# An antibody Fv against TusB

A glutamate on a helix of TusB, reached by both antibody chains at once, is the most distinctive residue of this site. The target is the sulfurtransferase complex subunit TusB from Halobacteria, and the binder is an antibody Fv. All structures and outcomes here come from computation, and none has been measured.

Target sequence: MLYLIDEPMADIGLRTAAGDPEAVVVLLQDGVYLTPEIDADLYAVEKDVAVRGVDLPTEIESVSYDAVVELIVENEVKNFA

Starting design: VH: EVQLVQSGAEVKKPGESLKISCKGSGYTSTGLYVHWVRQAPGQRLEWMGSINRHSGVPAYNQKFKDRFVFSLDTSVSTAYLQISSLKAEDTAVYYCARYVSFRRYYWGQGTTVTVSS VL: DIQMTQSPSSVSASVGDRVTITCSASQGSYDNLNWYQQKPGKAPKLLIYHASKLKSGVPSRFSGSGSGTDFTLTISSLQPEDFATYYCQYRILLPATFGGGTKLEIK

Folding the sequences together gives this model.
């Protein structure tokens, strides 16, 4: 399951993703400030990271919006943005 | 570890049919599509199309919309490629693949199909 | 449909050599280009995604570059295990398009 996470809905979104052993999480907008401690593939939108000056931990890979579209096409999506 | 395990090699005559299976093992509940890719001897990889694992709706590359049918049996986590009215040009290795994330790319081992008289 | 032109079709090189393989798309503005290594009788193995991002576990001698329509795969110091056919794949939604391949042979 692909989880799109912005800060306002992050609590519900990340709790839902934590229950999914095959979760793929994309942090976007203010969601890029978060450092989720869940067992998932974690991504953050590079434009949102750069604009906010965020230093990503090594567990979170920076990706373009084009890469996010590629994930969206390949997965069932739950939107918490 | 997640694996895609395909059925064994097939030797067929023109006009016959075959059905290749692709079974997911490990934890494979994510990823919406199973993709099918063909590689004829000495040729490039060709994307044949995909099937939505949730809806069961296939999408075919225009080149492969005839004689090729994608299907699912979700009760056993298995996708199928059926080829009818086999031709010698169908001789190839057929792969299934799943693209879940940039870190979780899965390919089956391939199924060699030989069509000869 | 986007067509991929991959060159050279084959290359012969020695261990330790620097090898460069190119791939050109007939059109495009996205960097959704993957590089695969395929050994005989094996499924393709992803090396590089999004033109330049190295997949985990792939040796650092492999690198990718380019954007738009023109892309390169470089092996900085060829090793014996790098004998394979290399394919680019340009992926904009569907259909995904593969290059014709480059067979890398050791002298």
């Amino acid at each position: 399951m692909l989880y799109l996470i912005d800060e306002p809905m992050a609590d519900i979104g990340l709790r839902t993703a934590a229950g999914d052993p095959e979760a793929v999480v994309v942090l976007l907008q203010d969601g890029v400030y978060l450092t989720p401690e869940i067992d998932a593939d974690l991504y953050a939108v590079e434009k949102d990271v750069a604009v906010r000056g965020v230093d990503l931990p090594t567990e979170i890979e920076s990706v373009s919006y084009d890469a996010v579209v590629e994930l969206i096409v390949e997965n069932e999506v739950k939107n918490f943005a | 570890e997640v694996q895609l395990v395909q059925s064994g090699a097939e030797v067929k005559k023109p006009g016959e049919s075959l059905k290749i299976s692709c079974k997911g093992s490990g934890y494979t509940s994510t990823g919406l599509y199973v993709h099918w890719v063909r590689q004829a001897p000495g040729q490039r990889l060709e994307w044949m199309g995909s099937i939505n694992r949730h809806s069961g709706v296939p999408a075919y590359n225009q080149k492969f919309k005839d004689r090729f049918v994608f299907s699912l049996d979700t009760s056993v986590s298995t996708a199928y490629l059926q080829i009818s009215s086999l031709k010698a040009e169908d001789t190839a290795v057929y792969y299934c693949a799943r693209y879940v994330s940039f870190r979780r790319y899965y390919w089956g081992q391939g199924t060699t199909v030989t069509v000869s008289s | 449909d986007i067509q991929m032109t991959q060159s050279p079709s084959s290359v012969s090189a020695s261990v330790g050599d620097r090898v460069t393989i190119t791939c050109s798309a007939s059109q495009g503005s996205y960097d959704n280009l993957n590089w695969y290594q395929q050994k005989p009788g094996k499924a393709p193995k992803l090396l590089i995604y999004h033109a330049s991002k190295l997949k985990s576990g792939v040796p650092s001698r492999f690198s990718g570059s380019g954007s738009g329509t023109d892309f390169t795969l470089t092996i900085s110091s060829l090793q014996p295990e790098d004998f394979a056919t290399y394919y680019c794949q340009y992926r904009i939604l569907l259909p995904a398009t593969f290059g014709g391949g480059t067979k890398l042979e050791i002298k």

HC and LC mark the antibody's heavy and light chains, and residues without a prefix belong to TusB. Numbering is sequential along each chain, not by an antibody scheme.

That glutamate is Glu74. In the starting design it hydrogen bonds with HC His35, forms a salt bridge with LC Arg91 and lies against HC Tyr99. CDR-H3 also stretches across the strands bearing Val24, Asp41, Tyr43 and Glu61, while CDR-H1 meets the loop around Glu22. Each trial is compared with the baseline, the best design so far.

## CDR-H3 at the helix and strands

In trial 1, HC p.Tyr99Arg is predicted to bind worse. The CDR-H3 tyrosine packs against Glu74, whereas the arginine variant cannot be placed reliably on the target. A positive charge looks attractive beside a glutamate, but Glu74 already has LC Arg91 as a partner, and the ring's shape may matter more. The starting design remains the baseline.

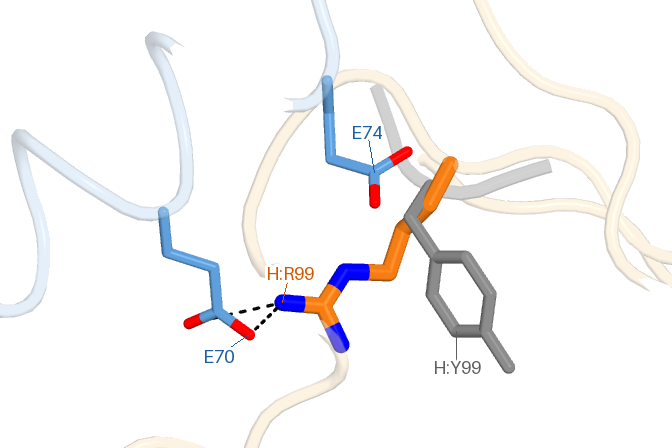
HC p.Tyr99Arg near Glu70 and Glu74, with the old side chain gray, the new one orange and target residues blue. In every panel, a dashed line is a polar contact in that particular model; the text follows the consensus of the predictions, so the two can differ.

Trial 2, HC p.Ser101Phe, is also predicted to bind worse. This CDR-H3 serine rests against Val24 and hydrogen bonds to Asp41; with phenylalanine, the arrangement of the complex is uncertain. The replacement removes the hydroxyl and probably demands more room than the strand surface offers. The serine stays.

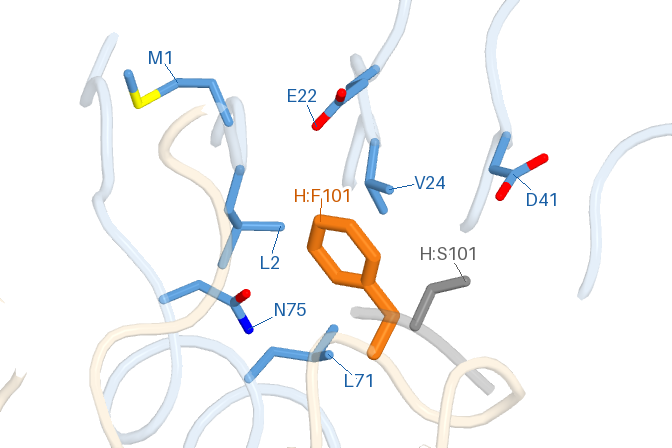
HC p.Ser101Phe with Val24, Asp41 and Leu71 among the surrounding target residues.

## CDR-H1 and the acidic flanks

Trial 3 combines HC p.Thr30Lys with HC p.His35Asn, and predicted binding worsens. In the baseline, HC Thr30 packs on Glu22 and hydrogen bonds to it through both backbone and side chain, while HC His35 bonds to Glu74. The variant has no dependable pose. Lysine may be too long for the first contact and asparagine too short for the second, but their effects cannot be separated. Neither is kept.

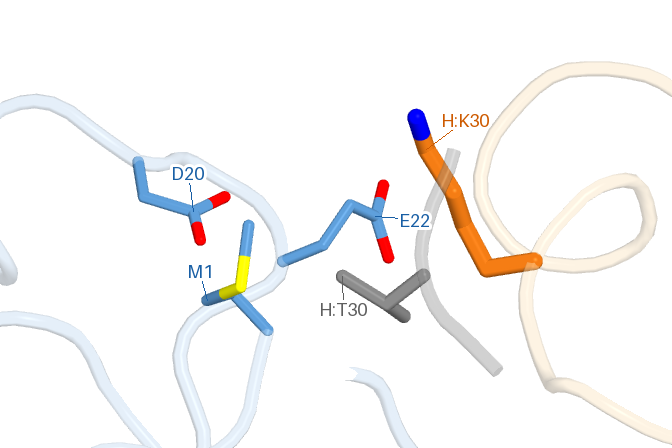
HC p.Thr30Lys beside Met1, Asp20 and Glu22.

With HC p.Tyr27Phe and HC p.Arg103Tyr, trial 4 is predicted to bind worse. HC Tyr27 in CDR-H1 lies against Pro21 and Glu22. HC Arg103 in CDR-H3 packs on Asp41, bonds to the Glu59 backbone and forms a salt bridge with Glu61. No trustworthy complex emerges for the pair, which is dropped. Losing a positive charge among these acids is a plausible cause, though the lost tyrosine hydroxyl could contribute.

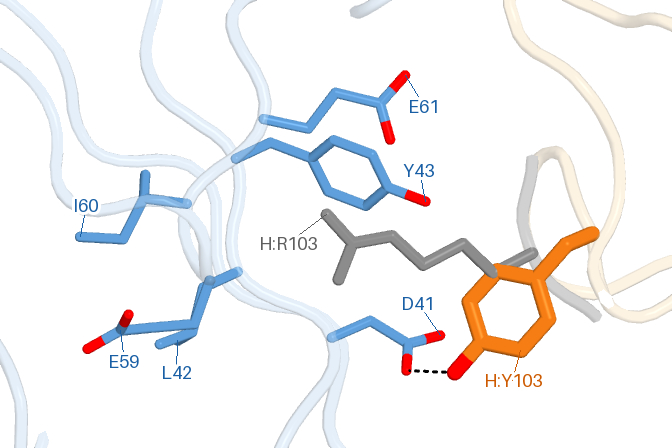
HC p.Arg103Tyr near Asp41, Tyr43, Glu59 and Glu61.

The prediction for trial 5, HC p.Thr30Arg with HC p.Arg103Phe, is again worse binding. The threonine's hydroxyl at Glu22 and the arginine's salt bridge to Glu61 are both given up, and the docking becomes uncertain. Net charge is unchanged, which suggests that the placement of a charge matters more than the total. The baseline stands.

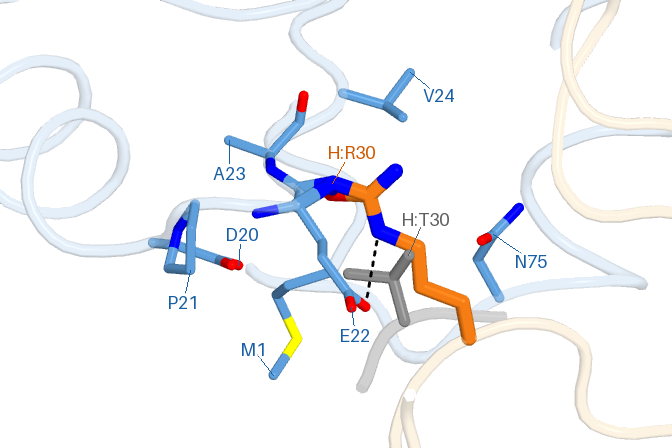
HC p.Thr30Arg beside the target stretch from Asp20 to Val24.

Trial 6 pairs HC p.Tyr99Glu with LC p.Lys53Arg and is predicted to bind worse. The tyrosine packs on Glu74, and the CDR-L2 lysine hydrogen bonds to the Ser62 backbone; the variant's contacts cannot be read with confidence. Trading a ring for an acid beside another acid seems the harsher change, but neither replacement is tested alone. Both are discarded.

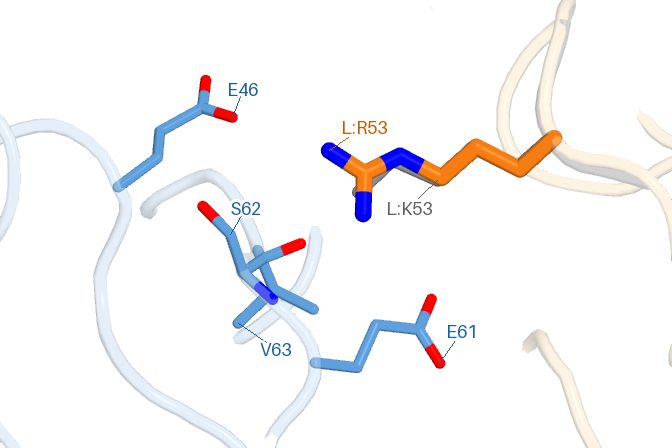
LC p.Lys53Arg near Glu46, Glu61, Ser62 and Val63, with the variant laid onto the earlier design's pose.

For HC p.Thr30Tyr with LC p.Lys53Leu in trial 7, predicted binding is worse too, and the baseline holds. A bulky ring replaces the compact threonine at Glu22, and leucine has no side-chain donor for the Ser62 backbone. The model settles on no convincing pose. Each variant at HC position 30 puts a larger residue there, but always alongside another change, so a size limit is only a suspicion.

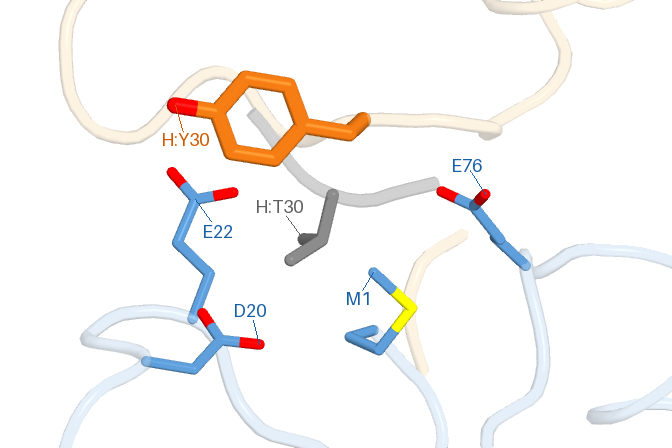
HC p.Thr30Tyr near Asp20, Glu22 and Glu76, with the variant overlaid on the earlier design's pose.

## Along CDR-H3 and its light-chain neighbour

Trial 8, HC p.Tyr99Phe, is predicted to bind far better and becomes the baseline. Phenylalanine packs on Glu74 as tyrosine does. Elsewhere, HC Ser101 gains packing on Asp41 and LC Ile92 on Asp66, while LC Arg91 stops packing on Glu74. These modest shifts do not explain so large a gain. Taken with the arginine and glutamate variants, the result suggests that the position suits a nonpolar ring, perhaps because a polar tip is costly to bury here.

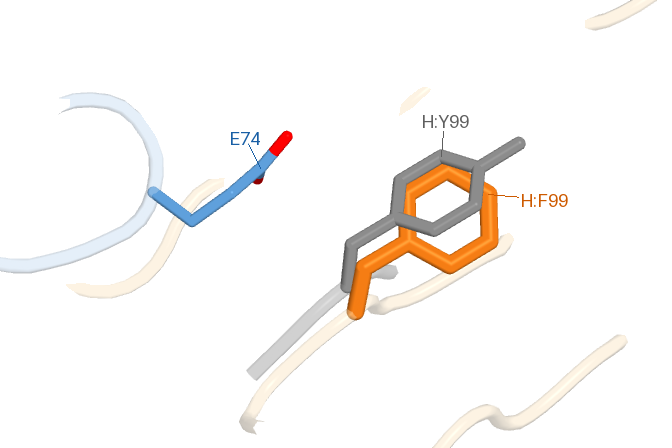
HC p.Tyr99Phe against Glu74.

In trial 9, HC p.Val100Gly is predicted to bind worse. The backbone hydrogen bond from this position to Asn75 survives, and HC Ser29 gains a bond to Asp20. However, HC Arg104 loses its bonds to the backbone of Glu22 and Ala23. Valine's branched side chain may steady CDR-H3 in a way that flexible glycine cannot. Valine is retained.

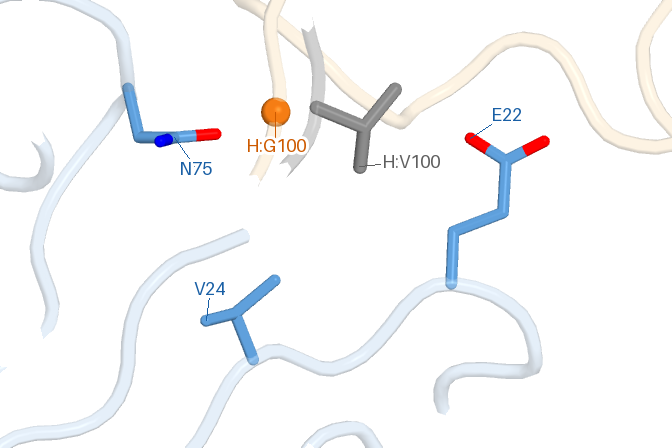
HC p.Val100Gly near Glu22, Val24 and Asn75.

Predicted binding is far worse in trial 10, with HC p.Arg103Trp. The baseline arginine forms a salt bridge with Glu61, and the tryptophan variant has no reliable placement. Because this replacement comes alone, it implicates the position directly. Together with the tyrosine and phenylalanine variants, it suggests that these acidic strands need a flexible cation that a neutral ring cannot imitate. The arginine remains.

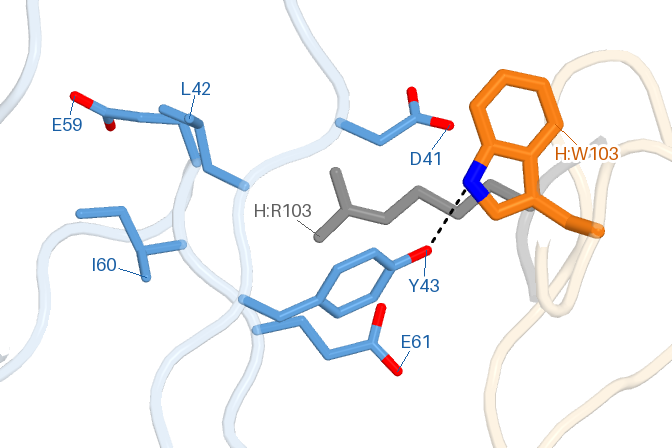
HC p.Arg103Trp among Asp41, Tyr43, Glu59 and Glu61.

HC p.Val100Leu, in trial 11, is predicted to bind worse. Leucine preserves the backbone bond to Asn75 and adds packing on Glu22. LC Arg91 regains packing on Glu74, while LC Ile92 loses it on Asp66. Added contact is therefore no guarantee of improvement. With both a smaller and a larger residue disfavored, valine's compact shape probably fits the loop best of those tried, and it stays.

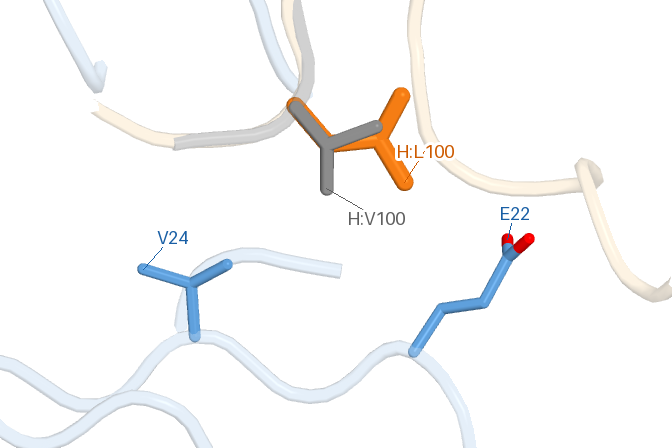
HC p.Val100Leu beside Glu22 and Val24.

Trial 12 makes the framework replacement LC p.Tyr49Ala, and the prediction is worse binding. The tyrosine both packs on Glu61 and hydrogen bonds to it, whereas alanine makes no lasting target contact. A new bond from HC His54 to Glu76 and renewed packing of LC Arg91 on Glu74 apparently do not compensate. The tyrosine is kept, a reminder that framework residues can serve in the interface.

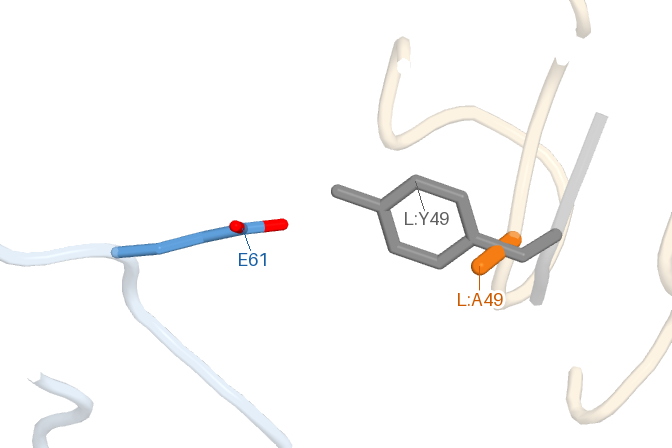
LC p.Tyr49Ala near Glu61.

## The heavy-chain rim and the CDR-H3 tip

Trial 13 joins HC p.Gly31Gln with HC p.His54Tyr and is predicted to bind better, so both enter the baseline. The CDR-H1 glycine only grazes Glu74 and Asn75, while glutamine reaches Met1 and packs on it. In CDR-H2, tyrosine brushes Glu76 as lightly as histidine does.

Nearby, HC Tyr33 gains packing on Asn75 and hydrogen bonds to the backbone of Asn75 and Glu76. HC Leu32 loses its packing on Asn75, HC Phe102 its backbone bond to Tyr43, and HC Arg104 its bond to the Glu22 backbone. The gain may reflect a better seating of CDR-H1, but neither replacement can be credited alone.

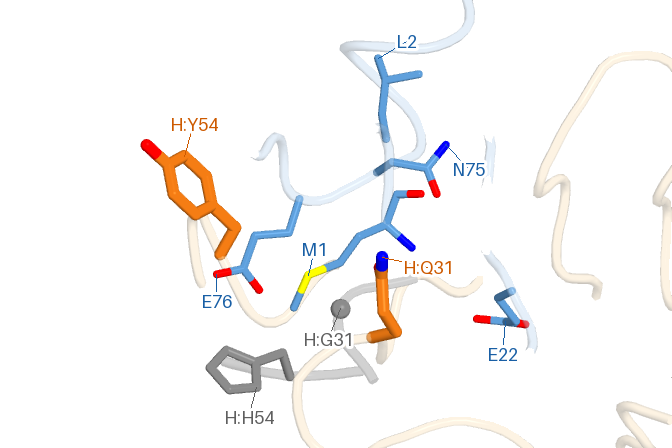
HC p.Gly31Gln and HC p.His54Tyr with Met1, Glu22, Asn75 and Glu76.

In trial 14, HC p.Gly26Val is predicted to bind worse and is set aside. Neither residue keeps a steady contact with TusB from this CDR-H1 position, yet HC Arg98 loses its hydrogen bonds to Asn75 and the Glu74 backbone. The effect appears indirect: glycine may allow a backbone turn that valine strains.

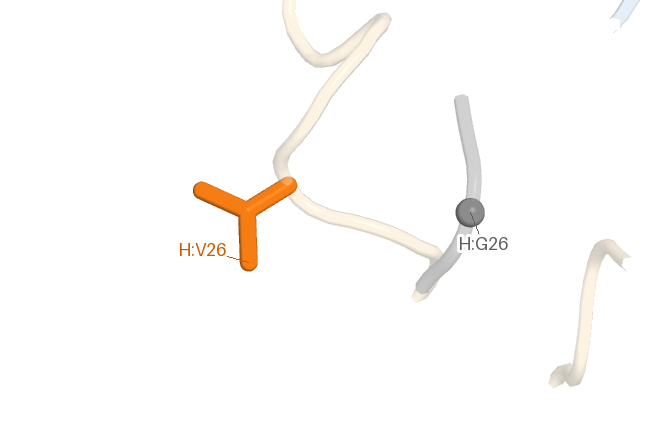
HC p.Gly26Val with the old binder laid onto the new pose and no target residue close enough to draw.

Trial 15, HC p.Phe102Arg, is predicted to bind far worse. The CDR-H3 phenylalanine nestles against Tyr43, Ala67, Glu70 and Leu71, and with arginine the pose is no longer dependable. Despite the surrounding acids, this patch between strand and helix is largely hydrophobic and probably accommodates a charge poorly. The phenylalanine stays.

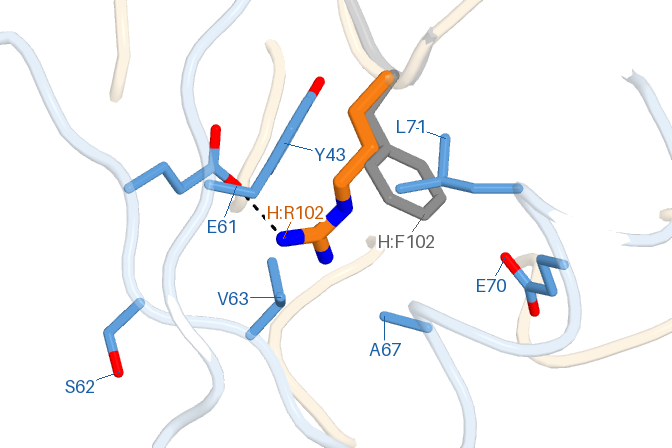
HC p.Phe102Arg near Tyr43, Ala67, Glu70 and Leu71.

## The complex and what TusB favors

The best design overall is that of trial 13, carrying HC p.Tyr99Phe, HC p.Gly31Gln and HC p.His54Tyr. It is predicted to bind far better than the starting design, with moderate confidence in the modelled interface.

Final design: VH: EVQLVQSGAEVKKPGESLKISCKGSGYTSTQLYVHWVRQAPGQRLEWMGSINRYSGVPAYNQKFKDRFVFSLDTSVSTAYLQISSLKAEDTAVYYCARFVSFRRYYWGQGTTVTVSS VL: DIQMTQSPSSVSASVGDRVTITCSASQGSYDNLNWYQQKPGKAPKLLIYHASKLKSGVPSRFSGSGSGTDFTLTISSLQPEDFATYYCQYRILLPATFGGGTKLEIK

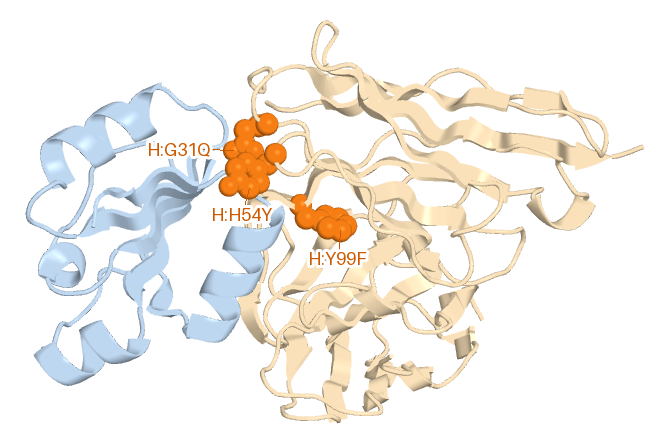
The whole final complex, with TusB pale blue, the Fv pale orange and side chains that differ from the start as orange spheres.

The predictions favor nonpolar rings at two places: HC Phe99 against Glu74, and HC Phe102 between Tyr43 and Leu71. Between the rings they favor compact residues, with HC Val100 bonding through its backbone to Asn75 and HC Ser101 offering a hydroxyl to Asp41.

Around this core, the modelled interface matches acids with well-placed donors. HC Arg103 bridges to Asp41 and Glu61, and LC Tyr49 also bonds to Glu61. Other partners, not tested individually, are HC Arg104 at Asp41, HC Arg98 at Glu22, LC Lys53 at Glu61, HC His35 at Glu74, and LC Arg91 at Glu70 and Glu74. At the rim, HC Gln31 and HC Tyr54 are favored as a pair, and HC Gly26 is preferred to valine.

The predictions argue against charge in place of either ring, an aromatic in place of HC Arg103, bulk at HC position 101, resizing HC Val100 and trimming LC Tyr49. Acidic as this surface is, they favor positive charge at particular positions rather than everywhere an acid lies close.